Mutating a nanobody against putative odorant binding protein 28

The starting design is a 115-residue nanobody that sits against a patch of helices and loops on an insect protein, putative odorant binding protein 28. All structures and binding effects described here are computed, not measured.

Target sequence: MKIFVIVALCAVAVYAEENEVLKQYERDCMTENGIDPTVQDPKNLTLEDGNCYYACYFKKFGIIKEDGSYDVAAIKEKYSKPNSVEAVQKKLDEITQTYCQDKVGNHCNLAACLSKISKEQWKI

Starting nanobody: QVQLVESGGGLVQAGGSLRLSCAASGFTSPIYAMAWYRQAPGKEREWVAAIIVSSGSTKYADSVKGRFTISRDNAKNTVYLQMNSLKPEDTAVYYCYVYSRGSYWGQGTQVTVSA

Modelled complex:
């Protein structure tokens, strides 16, 4: 079984096309974060530094807790069942430290950075 | 066992200064970044400043650049926020934030700036 939560971070817009609830999450998070959903397409966003669109979306999607931290147990259960919680945590740490280490001081910038990491790089 | 203890908040007149501290203890993984956020009544929590531990690099929200300085005591896992030229709009609960293996938040310290 593939690691869907890791792939899902990269393919957030694809899920939204197939699910009306996820489309509403996109609209709500765009509106909450100063992005006009009638003007911009969630598949092709250009975000200002510090914009919290992806942190908002990941929270509604169920992989970020209310405090902005990643819910690795939920990620494992929803999208990566064959892998242990420790393996999922290790991959998240590896990706964060390799590609997003200058973003870890701002949880919204970290979410935006992680959303751009390719499917291949997320594979366990 | 992870603890983030904020201090240094209080009431100050506009134009005044305060220095916030946050002491971090109980971490079993390295601390990679320390930061401050704030939340004014009726508003969303907003990022204020961060320091990246490995490089010492600092970043600031535009609203505080030139007035606030984030710094860290290398020996103590303590982050500071020196807040100068305070304005009434700086009134908020200030939260310490640490990134290690995940995100950690303090319980906050109140800063009130009177006109």
């Amino acid at each position: 079984m593939k690691i869907f939560v890791i792939v899902a971070l990269c393919a957030v817009a694809v899920y939204a096309e197939e699910n009306e609830v996820l489309k509403q999450y996109e609209r709500d998070c765009m509106t909450e974060n100063g992005i006009d959903p009638t003007v911009q397409d969630p598949k092709n966003l250009t975000l200002e530094d510090g914009n919290c669109y992806y942190a908002c979306y990941f929270k509604k999607f169920g992989i970020i807790k209310e405090d902005g931290s990643y819910d690795v147990a939920a990620i494992k259960e929803k999208y990566s069942k064959p892998n242990s919680v420790e393996a999922v945590q290790k991959k998240l740490d590896e990706i964060t430290q390799t590609y997003c280490q200058d973003k870890v001081g701002n949880h919204c910038n970290l979410a935006a950075c992680l959303s751009k990491i390719s499917k291949e790089q997320w594979k366990i | 066992q992870v603890q983030l203890v904020e201090s240094g908040g209080g009431l100050v007149q506009a134009g005044g200064s305060l220095r916030l501290s946050c002491a971090a203890s109980g971490f079993t993984s390295p601390i990679y970044a320390m930061a401050w956020y704030r939340q004014a009544p009726g508003k969303e929590r907003e990022w204020v400043a961060a320091i990246i531990v490995s490089s010492g690099s600092t970043k600031y929200a535009d609203s505080v650049k030139g007035r606030f300085t984030i710094s860290r005591d290398n020996a103590k896992n303590t982050v500071y926020l020196q807040m100068n030229s305070l304005k009434p709009e700086d009134t908020a609960v200030y939260y310490c934030y640490v990134y290690s293996r995940g995100s950690y938040w303090g319980q906050g310290t109140q800063v009130t700036v009177s006109a």

Numbering runs sequentially along each chain, with no antibody scheme. In the binder's CDR1 loop, Tyr32 and Ala33 rest on target Gln97 and Val104. In CDR2, Ala50 meets target Gly105, and Lys59 lies near the similarly charged target Lys103. In CDR3, Tyr99 covers target Thr96, Val104 and Leu110, Arg101 forms salt bridges with target Glu86 and Asp93, and Ser103 touches target Ser69. The binder's framework joins in too, with Tyr37, Trp47 and Trp105 hydrogen bonding to target His107, Gly105 and Asp67, respectively.

Each mutation is made in the best nanobody so far, called the incumbent.

1. Suppose someone swaps in Lys59→Tyr. Is that an upgrade for binding? Result: No, a large predicted downgrade. The mutation removes a positive charge near target Lys103, which looks helpful on paper, yet the mutant has no reliable pose on the target. The contacts don't explain the loss.

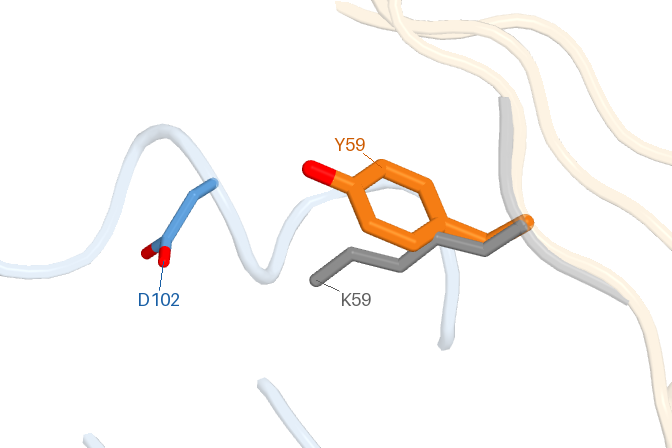
Lys59→Tyr is overlaid on the earlier pose near target Asp102, with the old side chain gray, the new one orange and the target blue. Only one of the repeated predictions is pictured each time, with dashes for its possible hydrogen bonds; the text goes by what most predictions agree on, which may be fewer bonds.

2. Is the Ile52→Lys mutant a stronger binder? Result: No, it is predicted to be far weaker. In CDR2, Ile52 only grazes target Gln101, Asp102, Val104 and Gly105, but with lysine the complex becomes uncertain. A long, charged side chain may be hard to accommodate here, even with an aspartate nearby.

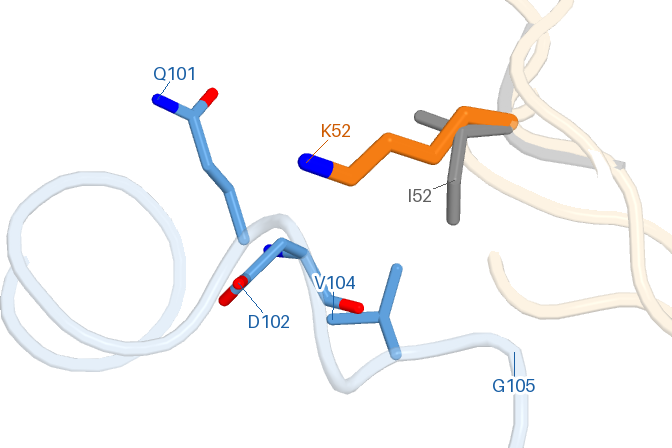
Ile52→Lys is overlaid on the earlier pose beside target Gln101, Asp102, Val104 and Gly105.

3. Following Arg101→Lys, how does the binder compare with the incumbent? Result: Its predicted binding is worse. Lysine keeps the contact with target Gln89 but loses the salt bridges to target Glu86 and Asp93. The charge is unchanged, so arginine's reach and broad guanidinium group probably matter.

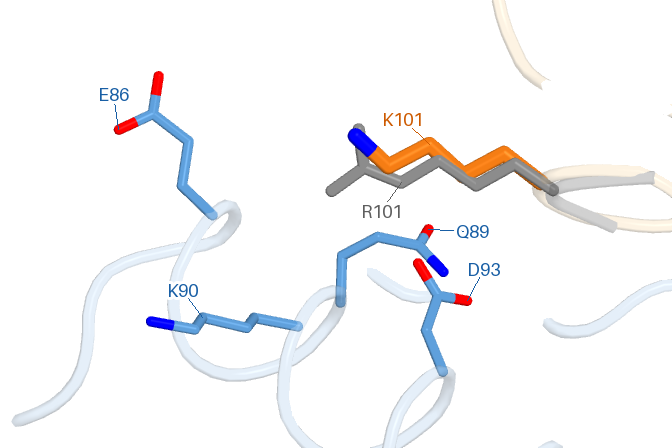
Arg101→Lys is shown with target Glu86, Gln89, Lys90 and Asp93.

4. Does the Ala50→Ser mutant bind more tightly than the incumbent? Result: No, far less tightly in the prediction. The alanine's methyl group lies against target Gly105, whereas the serine mutant cannot be placed with confidence. Burying a hydroxyl without a good partner is one possible cost.

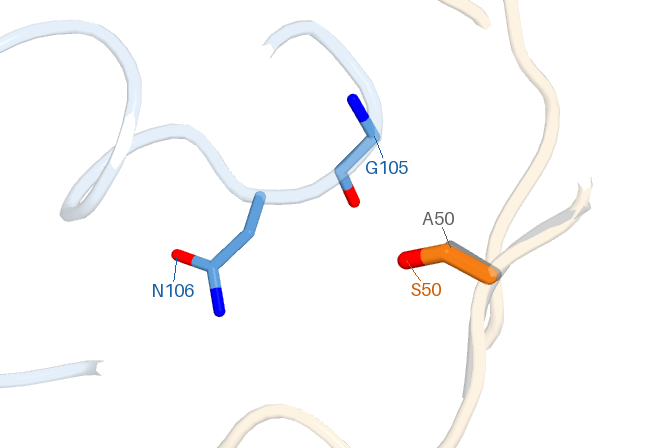
Ala50→Ser is overlaid on the earlier pose beside target Gly105 and Asn106.

5. Does Tyr97→Val leave the target more firmly bound? Result: No, the modelled hold is much less firm. This CDR3 tyrosine only brushes target Val104, Gly105 and His107, yet valine leaves no dependable pose. Such light contacts hardly explain the drop, though the ring may help support the binding surface.

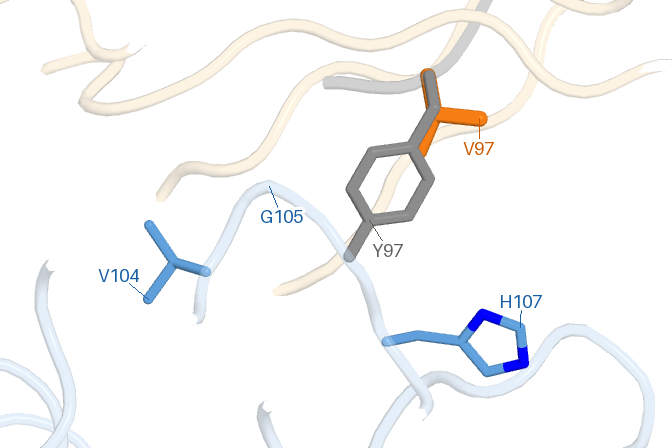
Tyr97→Val is overlaid on the earlier pose beside target Val104, Gly105 and His107.

6. Does the Ala33→Val mutant gain or lose affinity? Result: It loses a great deal of predicted affinity. Alanine sits against target Val104, and with valine the binder's placement is in doubt. The space may be too tight for a branched side chain.

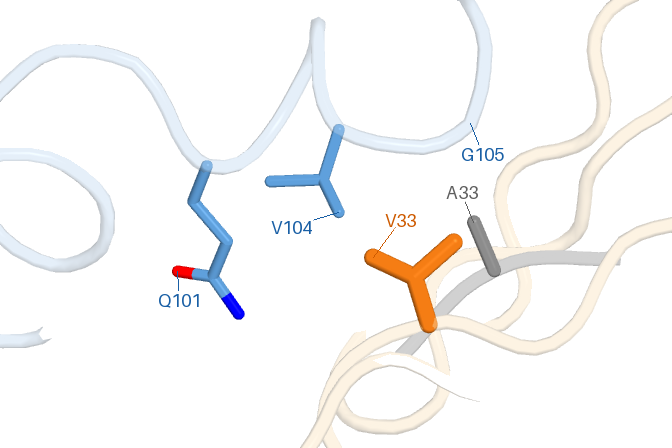
Ala33→Val is shown with target Gln101, Val104 and Gly105.

7. Suppose Gly102→Pro goes in. Is that an upgrade? Result: No, a steep computed downgrade. This CDR3 glycine has no lasting contact with the target, yet the proline mutant finds no convincing pose. Proline restricts the backbone and may distort the loop that carries binder Arg101.

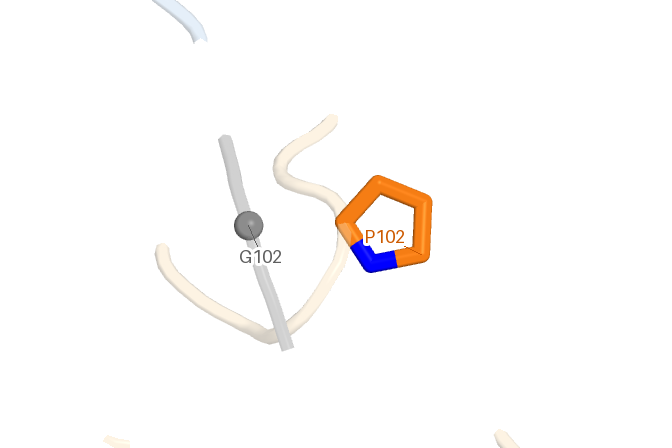
Gly102→Pro is overlaid on the earlier pose, with no target residue close enough to draw.

8. Is the Tyr99→Gln mutant a stronger binder? Result: No, it is predicted to bind about as well. Glutamine still touches target Val104, gives up target Thr96 and Leu110, and hydrogen bonds to the backbone of target Gly105. Elsewhere, binder Tyr32 and Ala35 gain contacts with target Val104 and Gly105, respectively, and binder Lys59 hydrogen bonds to the backbone of target Asp102. Gains and losses seem to cancel, and the starting design remains the incumbent.

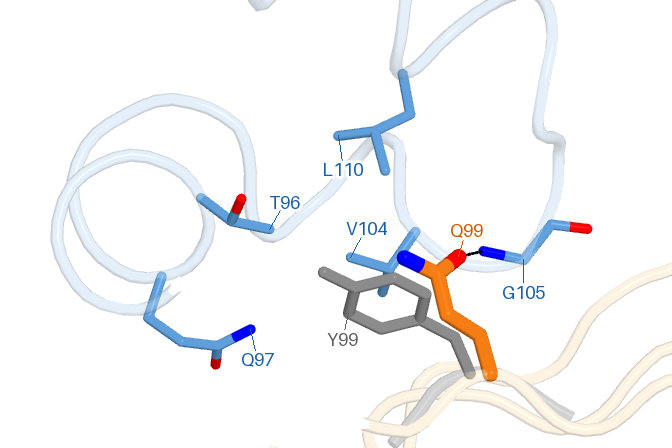
Tyr99→Gln is shown with target Thr96, Gln97, Val104, Gly105 and Leu110.

9. After Tyr32→Leu, how does the binder compare with the incumbent? Result: It is predicted to bind better. Leucine rests on target Gln97 as tyrosine does, while binder Arg101 loses its salt bridge to target Glu86. These contacts don't account for the gain, although the smaller side chain may fit more comfortably. This mutant becomes the incumbent.

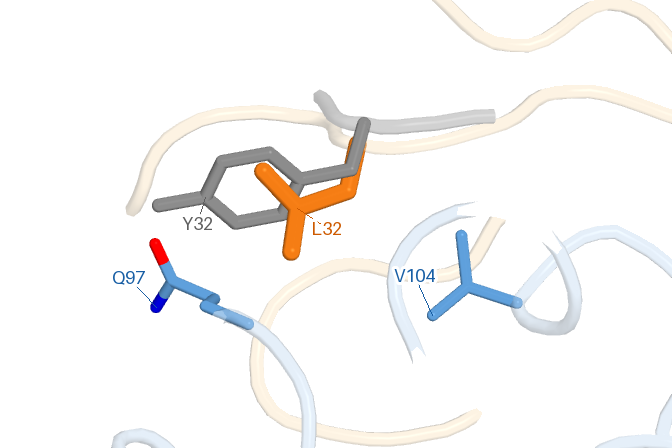
Tyr32→Leu is shown with target Gln97 and Val104.

10. Does the Ile52→Arg mutant bind more tightly than the incumbent? Result: No, its computed binding is far looser. Isoleucine's glancing contacts with target Gln101, Asp102, Val104 and Gly105 give way to an uncertain pose. Together with the lysine mutant, this suggests that long, positive side chains suit the spot poorly.

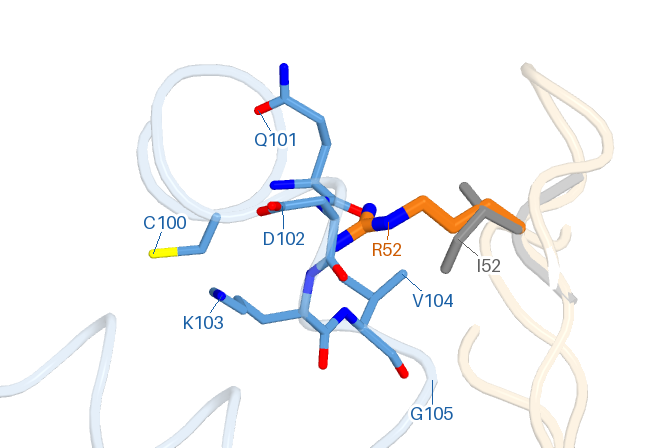
Ile52→Arg is overlaid on the earlier pose beside target Cys100 through Gly105.

11. Is the target held more firmly after Tyr97→Ala? Result: No, much less firmly, by prediction. In the incumbent the tyrosine lies against target Gly105, and cutting it back to a methyl group leaves no trustworthy pose. As with valine, losing the ring may open a cavity.

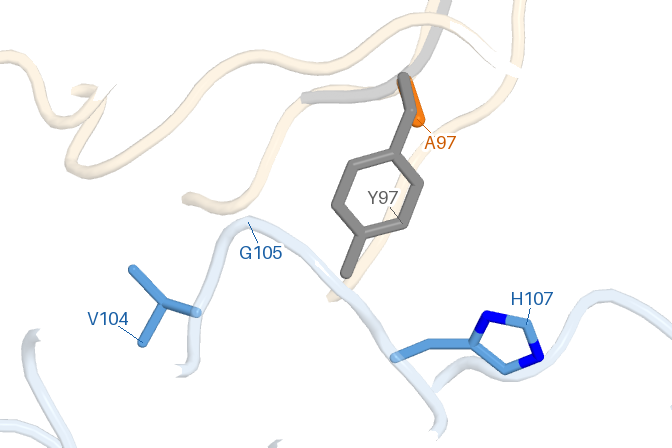
Tyr97→Ala is overlaid on the earlier pose beside target Val104, Gly105 and His107.

12. Does Arg101→Lys gain or lose affinity now that the binder carries Leu32? Result: It loses predicted affinity. Arginine here touches target Gln89 and forms a salt bridge with target Asp93, but lysine keeps only the glutamine contact. Again, positive charge alone appears insufficient.

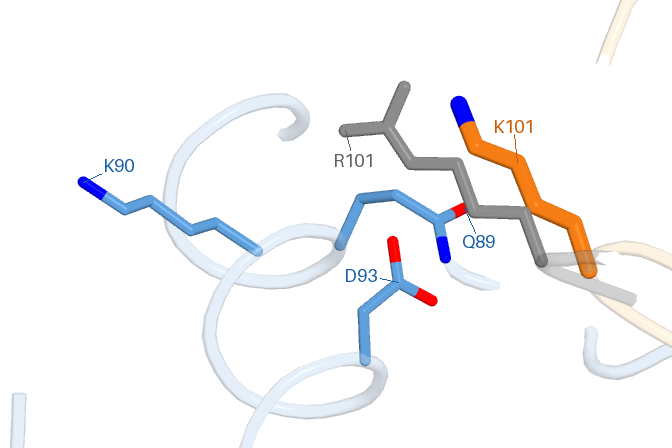
Arg101→Lys is shown with target Gln89, Lys90 and Asp93.

13. Would swapping in Tyr97→His be an upgrade? Result: No, a major downgrade in modelled binding. Tyrosine lies against target Gly105, while the histidine mutant has no well-defined placement. Even a smaller aromatic ring falls short, which suggests a need for tyrosine's size or its hydroxyl.

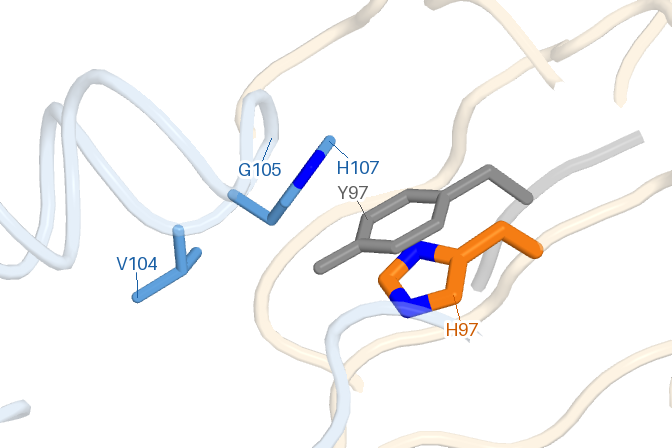
Tyr97→His is shown with target Val104, Gly105 and His107.

14. Is the Gly102→Arg mutant a stronger binder? Result: Yes, it is predicted to be stronger. Where glycine makes no steady contact, arginine forms a salt bridge with target Asp67, apparently outweighing its proximity to the positive target Lys65. Binder Arg101 regains its bridge to target Glu86, binder Ile52 settles against target Asp102, and binder Ser103 trades packing against target Ser69 for a backbone hydrogen bond to it. The incumbent now carries Tyr32→Leu + Gly102→Arg.

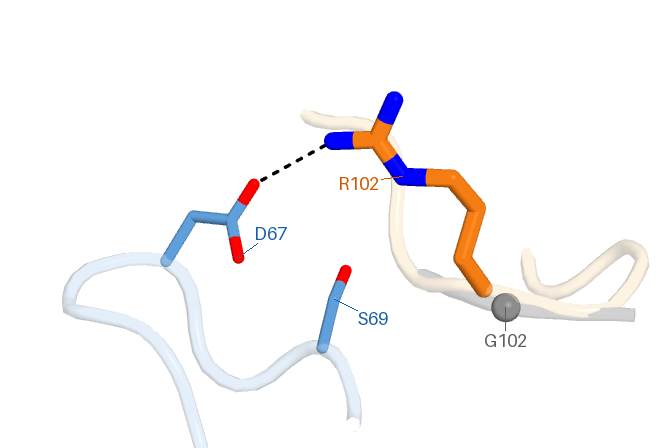
Gly102→Arg is shown with target Asp67 and Ser69.

15. Following Arg101→Glu, how does binding compare with the incumbent's? Result: It is computed to be far worse. Arginine pairs with target Glu86 and Asp93, whereas glutamate yields no credible pose. A negative charge facing those acidic residues is probably repelled.

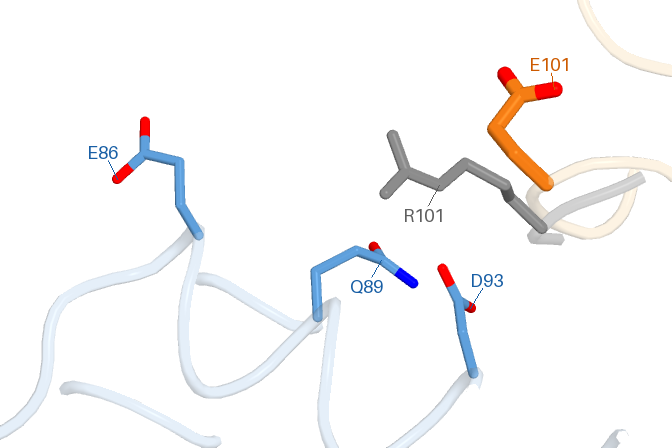
Arg101→Glu is shown with target Glu86, Gln89 and Asp93.

16. Does the Ala33→Asp mutant bind more tightly than the incumbent? Result: No, it is expected to bind far less tightly. The methyl group against target Val104 becomes a larger, charged side chain, and the pose turns unreliable. Crowding would explain both this and the valine mutant, and burying a charge may add to the cost.

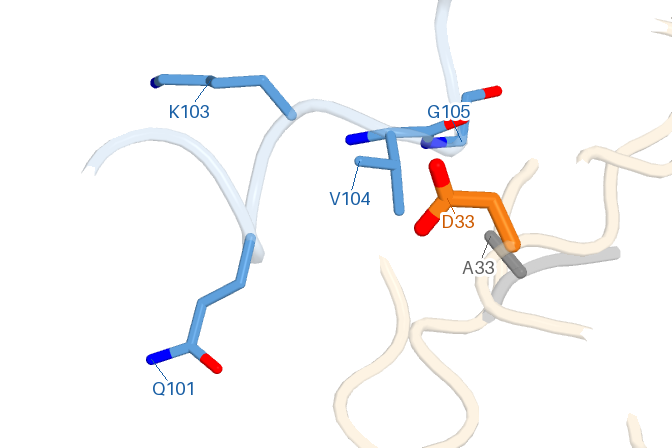
Ala33→Asp is overlaid on the earlier pose beside target Gln101, Lys103, Val104 and Gly105.

17. Does Ser103→Ile leave the target more firmly bound? Result: Yes, more firmly in the prediction. Isoleucine keeps the backbone hydrogen bond to target Ser69 and adds packing against target Gly68. Binder Tyr97 also gains a hydrogen bond to the backbone of target Val104. The larger nonpolar side chain plausibly suits the backbone that glycine leaves exposed. This mutant becomes the incumbent.

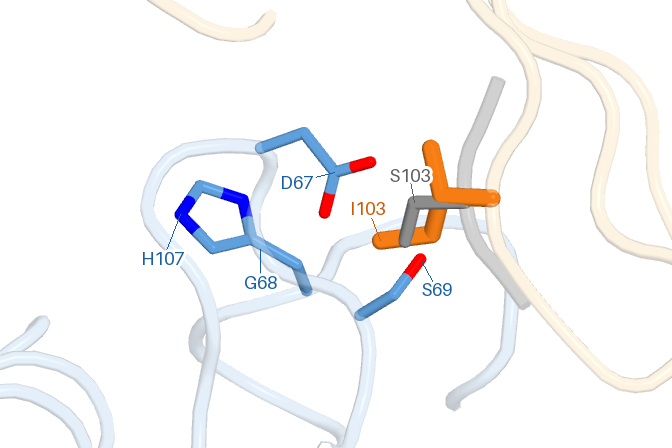
Ser103→Ile is shown with target Asp67, Gly68, Ser69 and His107.

The best design overall is Tyr32→Leu + Gly102→Arg + Ser103→Ile. It is predicted to bind far better than the start, and its interface is modelled with confidence.

Final nanobody: QVQLVESGGGLVQAGGSLRLSCAASGFTSPILAMAWYRQAPGKEREWVAAIIVSSGSTKYADSVKGRFTISRDNAKNTVYLQMNSLKPEDTAVYYCYVYSRRIYWGQGTQVTVSA

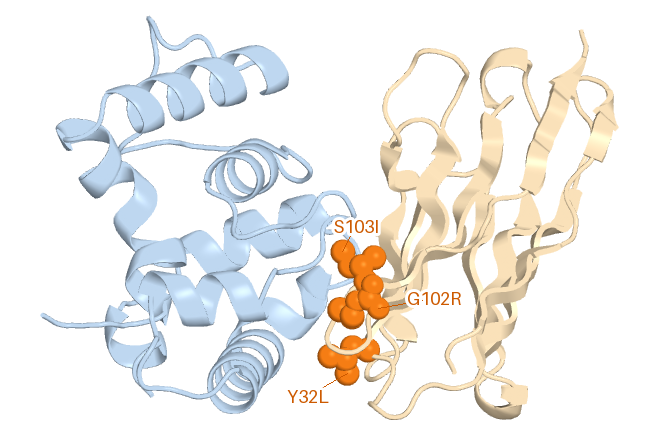
The whole final complex is shown with the target pale blue, the binder pale orange and the side chains that differ from the start as orange spheres.

What does this target want from a binder? Around target Val104 and Gly105, the predictions favor close, uncharged packing: small alanines at binder positions 33 and 50, isoleucine at 52 and a full tyrosine at 97. Binder position 99 is more forgiving, with glutamine doing about as well as tyrosine. The framework's Tyr37, Trp47 and Trp105 keep their hydrogen bonds in the final design, though no mutant tests them.

Toward the target's acidic residues, the predictions favor arginine, at binder position 101 for target Glu86 and Asp93 and at binder position 102 near target Asp67. That last salt bridge is less certain, since it is not among the final model's main contacts. Aliphatic side chains are favored at binder positions 32 and 103, with leucine against target Gln97 and isoleucine against target Gly68.

The predictions argue against giving the binder larger or more polar side chains at 33 and 50, long positive ones at 52, smaller ones at 97, lysine or glutamate at 101, or proline at 102. They also disfavor tyrosine in place of binder Lys59, even though it removes an apparent charge conflict.